Side-chain swaps in a minibinder against 6,7-dimethyl-8-ribityllumazine synthase

The target is 6,7-dimethyl-8-ribityllumazine synthase from Methanobrevibacter smithii.

Target sequence: MAKYNIGAVVAEFNYDITQMMLGLAKEEAKSRDCEITQVVTVPGVFDMALAIKKLLEKDEIDAVITLGAVIEGATDHDQIVAQHASRKIADLSLEYEKPVALGISGPGMTRLDAHKRVDYGKRAVEAAIKMCDRLNEI

Starting binder sequence: SSEAEQEAIDEANGEFSLKDLRVFLAVSKEGIPKSKIFIKQAKAEVKKAKREGASKAALQNAKDQLAMKKQRLIHFKEIYRESLAEYQARQ

Co-folded model of the target and the binder:
Amino acid sequence: MAKYNIGAVVAEFNYDITQMMLGLAKEEAKSRDCEITQVVTVPGVFDMALAIKKLLEKDEIDAVITLGAVIEGATDHDQIVAQHASRKIADLSLEYEKPVALGISGPGMTRLDAHKRVDYGKRAVEAAIKMCDRLNEI
Amino acid sequence: SSEAEQEAIDEANGEFSLKDLRVFLAVSKEGIPKSKIFIKQAKAEVKKAKREGASKAALQNAKDQLAMKKQRLIHFKEIYRESLAEYQARQ
Repeated sequence: MAKYNIGAVVAEFNYDITQMMLGLAKEEAKSRDCEITQVVTVPGVFDMALAIKKLLEKDEIDAVITLGAVIEGATDHDQIVAQHASRKIADLSLEYEKPVALGISGPGMTRLDAHKRVDYGKRAVEAAIKMCDRLNEI
Repeated sequence: SSEAEQEAIDEANGEFSLKDLRVFLAVSKEGIPKSKIFIKQAKAEVKKAKREGASKAALQNAKDQLAMKKQRLIHFKEIYRESLAEYQARQ
């Protein structure tokens, strides 16, 4: 029985990197007696909000993590658009009263730097679980 | 535990743990054959688009998808090779 059930929204853009992030995230959840029970793949970081909402609507999902990578040469996304996506994600977390942790690297990162930052998947899981614990204490 | 202590040392040194490297090996090992299948499917979609006289935009999108799937295979092979070399060097 998992302590918390986590949904993951994973970007298809830079799939090899985001699958590495997901692998580390799954192992981290397991080490903390939690489980990533649903994985939803979306085209890119800016396409995540609807998938997050659908996962948060599920009673069996305690938290959501997002996994994405924006690297050099593939960073035609505007910082303003990224800010708006992040704000919408925060609004969803508040609306559903469940943690949504961001495991998104970039922009301006080389492919080598992105590989070193796949540990963001672990960090997103850690943050989501800590927030679940804190919310249960309130 | 001894594993937890080694993980803390690895993190302090800016290195992936042996456990992390095992995850990378597993993910890339699974990703390689999947990528080959996706490349075959993407090649078929390009051929279909050409045969059916698809719009310039639709044909270009199919070609872009093929290129992306080919790059994924290259990256998974690199991840596997590099992770294996790192894992073996730390044994």

All structures and binding effects described here are computed predictions, not measurements.

Step 1 introduces D20K into the starting binder, the initial parent. In this variant, predicted recognition of the target is poorer. D20, on binder helix 2, lies against target L24 and forms a salt bridge with target K122. The lysine keeps the first contact and bonds instead to target H115 and D119, while binder E7 and E11 pair with target K122. These gains apparently do not offset placing a positive charge near the target lysine. The parent is unchanged.

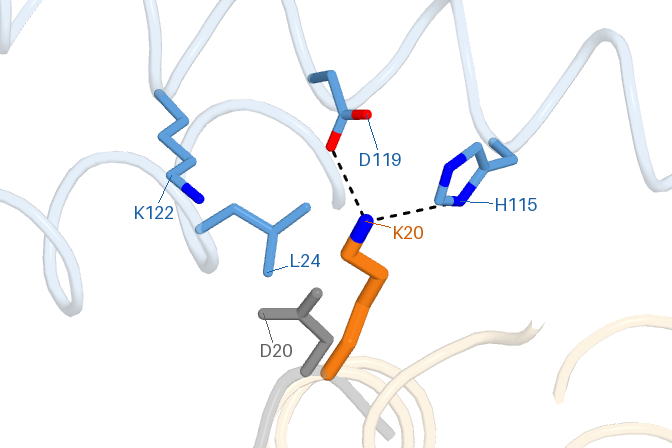
D20K with target L24, H115, D119 and K122, showing the old side chain in gray, the new one in orange and target residues in blue. Throughout, dashed lines are the polar contacts of just the one model drawn; the text counts only contacts that most of the models share.

Step 2 is H75N, on helix 3, which is predicted to make the binder engage the target better. Both side chains touch target D16 and hydrogen-bond to it. The asparagine gives up a contact with target R111, and neighboring binder F76 gains one with target Q19, although these shifts do not clearly explain the result. This variant becomes the parent.

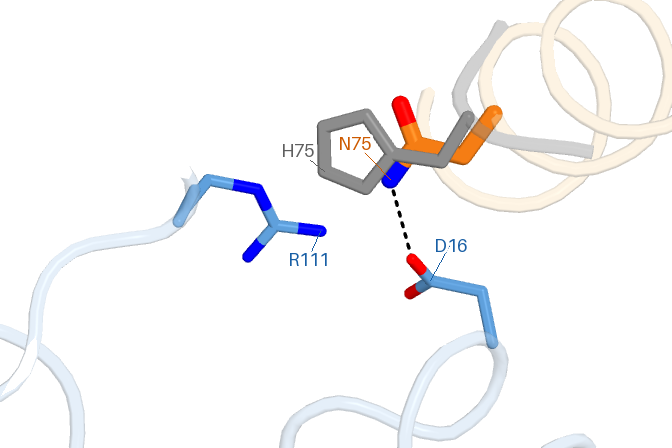
H75N with target D16 and R111.

Step 3, R72T/I79A on helix 3, amounts to a slight predicted improvement. Threonine stays against target Y15 but loses the arginine's hydrogen bond to the backbone of target E12. Alanine only grazes target M20, on which the isoleucine rests. Binder F38 and M68 now reach target Y15 and F13, respectively, so the shorter side chains may let other nonpolar groups approach these rings. Neither swap can be credited alone, and both are carried forward.

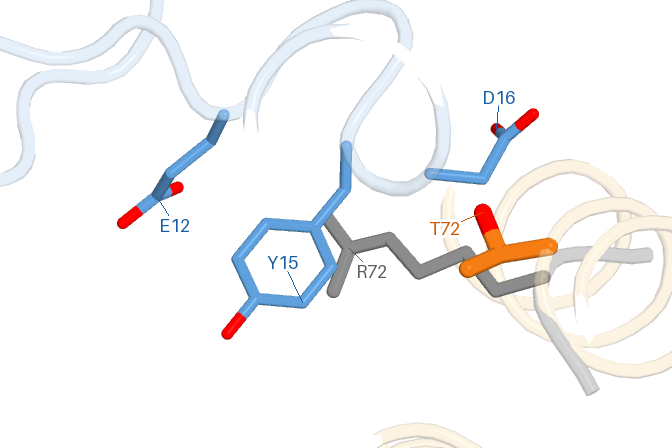
R72T with target E12, Y15 and D16.

Step 4 places F16P in a binder loop, and modelled recognition of the target is intact. The phenylalanine leans on target H115 and V118, whereas proline makes no lasting contact, suggesting that the ring contributes little here. The parent is retained.

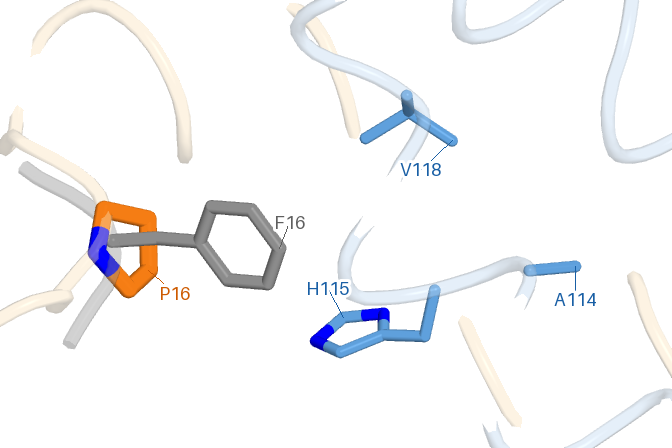
F16P with target A114, H115 and V118.

Step 5 combines E15S and T72I, with which the design is expected to bind no differently. Binder loop residue 15 only brushes target H115 in either form, and isoleucine meets target Y15 as threonine does. Binder E82 gains a contact with target R111, while binder F16 loses target V118. The threonine hydroxyl seems unnecessary beside the tyrosine ring. Neither swap is kept.

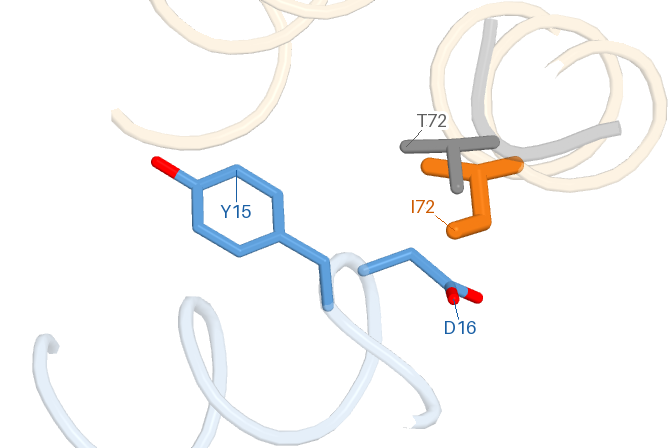
T72I with target Y15 and D16.

Step 6, G14N in the same loop, is a neutral change in the prediction. Glycine scarcely reaches target H115, while asparagine hydrogen-bonds to it, and binder M68 loses target F13. A hydrogen bond from a loop may bring little net gain because it replaces bonds to water. The parent stands.

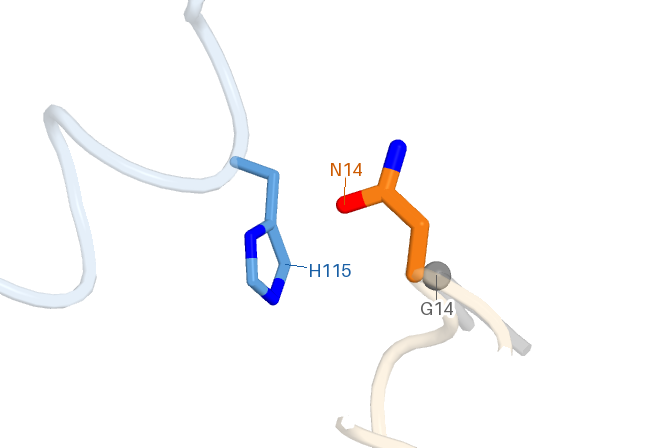
G14N with target H115.

Step 7 makes V23N/F24L on helix 2, and computed recognition of the target is about the same. Binder V23 lies across target G23, L24 and E27. Asparagine keeps the first two and hydrogen-bonds to the glycine backbone, which may offset the cost of covering a polar group. Leucine preserves the phenylalanine's contacts with target M20, L24 and V118, consistent with one hydrophobic side chain replacing another. The pair is not carried forward.

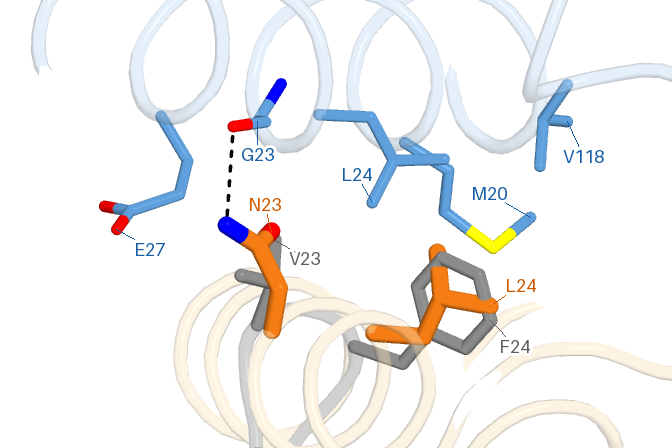
V23N/F24L with target M20, G23, L24, E27 and V118.

Step 8 is F76Q, on helix 3, which is predicted to make binding far worse. In the parent, the ring spans target Y15, D16, Q19 and M20. With glutamine, the binder cannot be placed reliably, so its new contacts are uncertain. A flexible amide probably cannot replace the broad nonpolar face offered to the target tyrosine and methionine. The parent keeps F76.

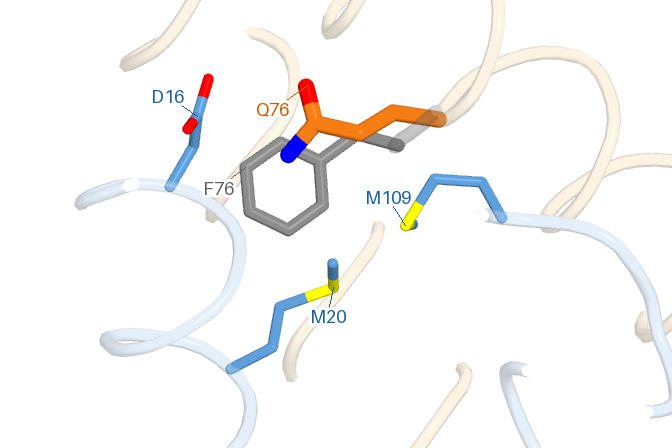
F76Q, with the old binder laid onto the new pose, beside target D16, M20 and M109.

Step 9, N75Y, is computed to be neutral. Tyrosine still touches target D16 but loses the asparagine's hydrogen bond to it, instead contacting and hydrogen-bonding to target R111. The position evidently has room for a ring, and one polar interaction may compensate for the other. The parent keeps N75.

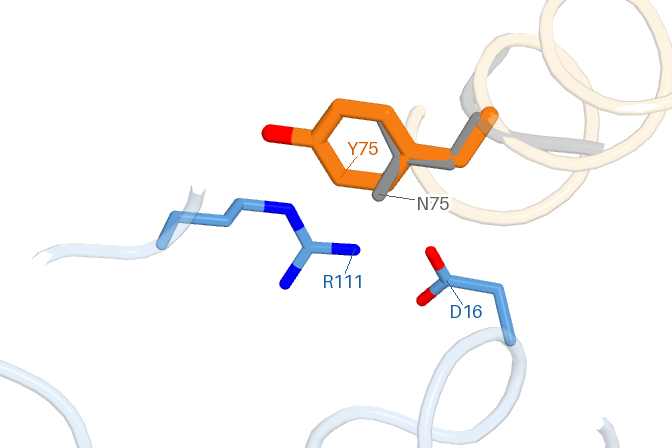
N75Y with target D16 and R111.

Step 10 introduces F24N, and predicted recognition of the target is poorer. Of the hydrophobic patch formed by target M20, L24 and V118, asparagine reaches only M20. A new backbone hydrogen bond from binder E15 to target H115 does not rescue the variant. The short polar side chain likely covers this patch less well than phenylalanine or the leucine of step 7. The swap is dropped.

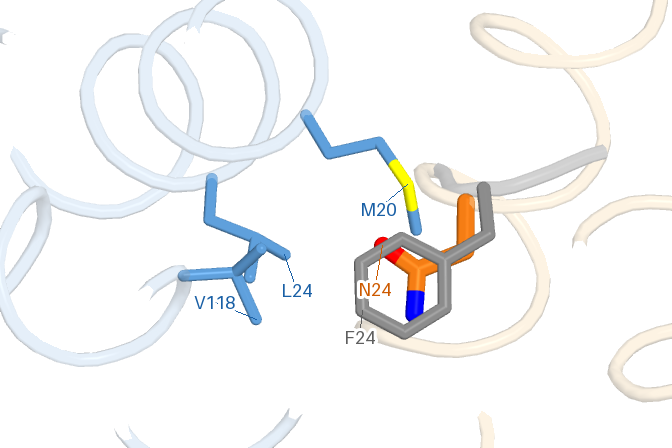
F24N with target M20, L24 and V118.

Step 11 is K34M/F76N, with which the design is expected to bind worse. On helix 2, methionine settles against target Y15, which the lysine hardly reaches. Binder N76 hydrogen-bonds to target Q19 and the backbone of target D16, but lacks the ring's contacts with target Y15 and M20. Binder N75 also loses its hydrogen bond to target D16. Step 8 makes the missing ring the likelier cause, although these swaps are not separated. Neither is kept.

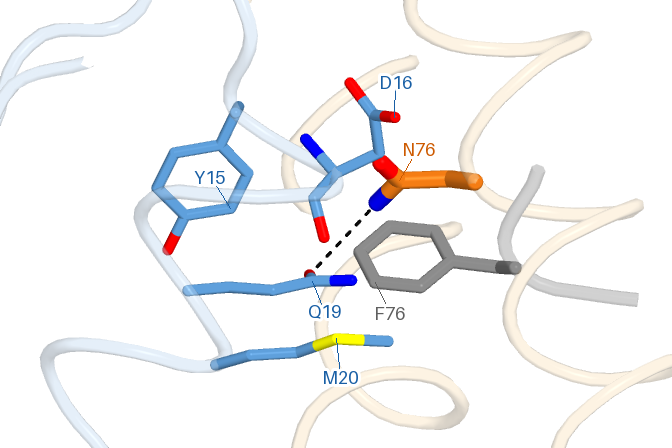
F76N with target Y15, D16, Q19 and M20.

Step 12, G14L/D20Q, is a neutral change in the model. The loop leucine makes backbone hydrogen bonds with target R111 and H115, where glycine has almost no contact. Glutamine stays against target L24 without the salt bridge to target K122, and binder K19 pairs with target E27. The original bridge thus appears dispensable, at least in this combination, which suggests that the added positive charge matters more in step 1. The parent is unchanged.

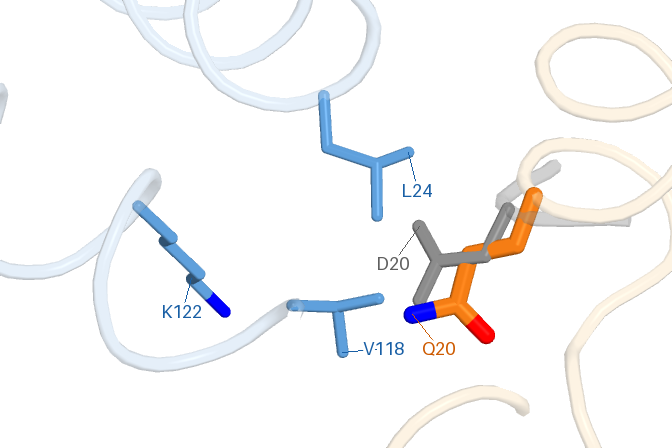
D20Q with target L24, V118 and K122.

Step 13 makes V27L on helix 2, and modelled recognition of the target is far poorer. Valine sits against target Q19 and M20, whereas the leucine variant yields no trustworthy arrangement of the complex. Both residues are hydrophobic, so the likely problem is shape, with the longer leucine crowding a close approach between helices. The parent keeps V27.

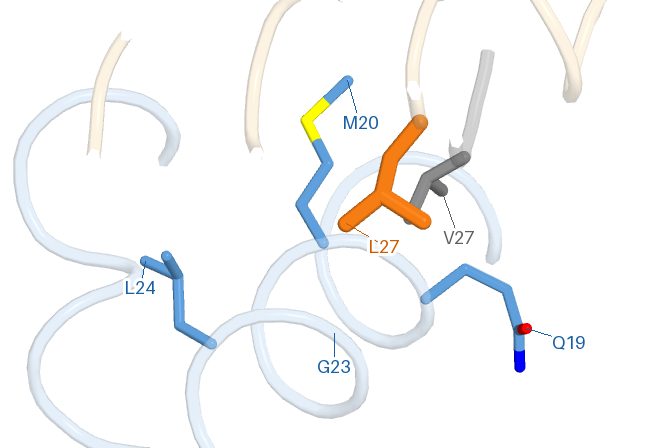
V27L with target Q19, M20, G23 and L24.

Step 14 is E82D, on helix 3, which is predicted to make binding slightly better. The swap shortens the side chain and preserves its charge. Neither residue touches the target consistently, so the contacts do not explain the gain. This variant becomes the parent.

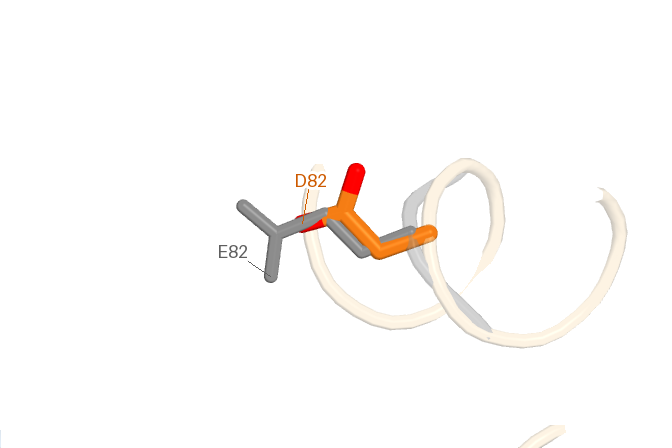
E82D, with no target residue close enough to be drawn.

Step 15, F24L on its own, amounts to a neutral predicted change. Leucine holds target M20 and L24 but here misses target V118. Binder F76 loses target Q19 and M20, while binder K69 gains a salt bridge with target E12. Set beside F24N, this suggests that hydrophobic cover of target M20 and L24 matters more than aromaticity at binder position 24. The swap is not kept.

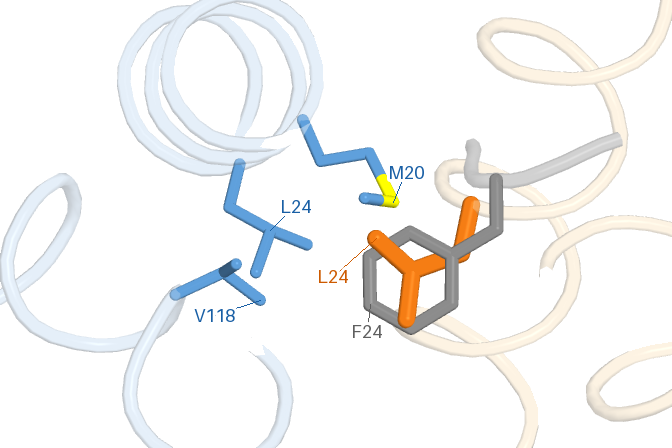
F24L with target M20, L24 and V118.

Step 16 restores the starting histidine through N75H, and computed recognition of the target is poorer. Both residues touch and hydrogen-bond to target D16, and the variant even adds contacts elsewhere with target R111 and L112. The result agrees with step 2, but the contacts do not account for it, and bulk alone is an unlikely cause because tyrosine is tolerated. The parent is retained.

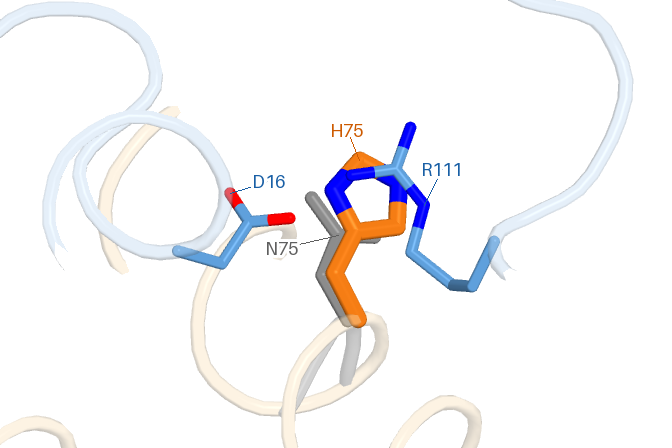
N75H with target D16 and R111.

The best design is the parent established in step 14. It carries R72T/H75N/I79A/E82D and is predicted to bind far better than the start, with a confidently modelled interface.

Final binder sequence: SSEAEQEAIDEANGEFSLKDLRVFLAVSKEGIPKSKIFIKQAKAEVKKAKREGASKAALQNAKDQLAMKKQTLINFKEAYRDSLAEYQARQ

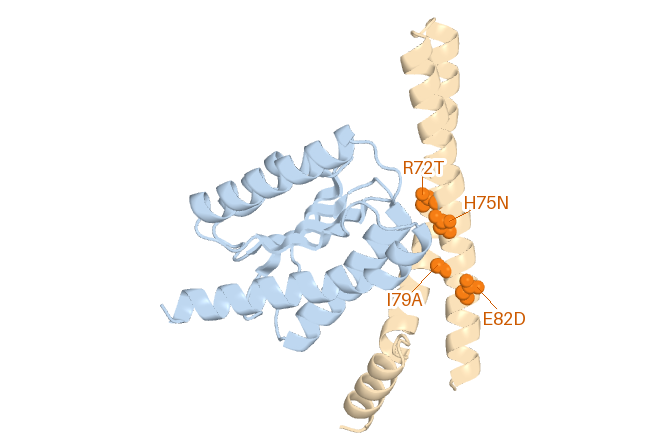
The final complex, with the target in pale blue, the binder in pale orange and side chains that differ from the start as orange spheres.

The predictions favor a binder whose helices 2 and 3 present a well-fitted nonpolar surface to target Y15, Q19, M20 and L24. On the binder, this calls for phenylalanine at 76, a compact valine at 27, and a hydrophobic residue such as phenylalanine or leucine at 24. Beside this core, asparagine or tyrosine at 75 supplies a hydrogen bond to target D16 or R111, respectively. Binder T72 with A79 is slightly favored, as is D82, while loop positions 14 to 16 tolerate the swaps tried. The predictions argue against polar amides at binder positions 24 and 76, leucine at 27, lysine at 20 and histidine at 75.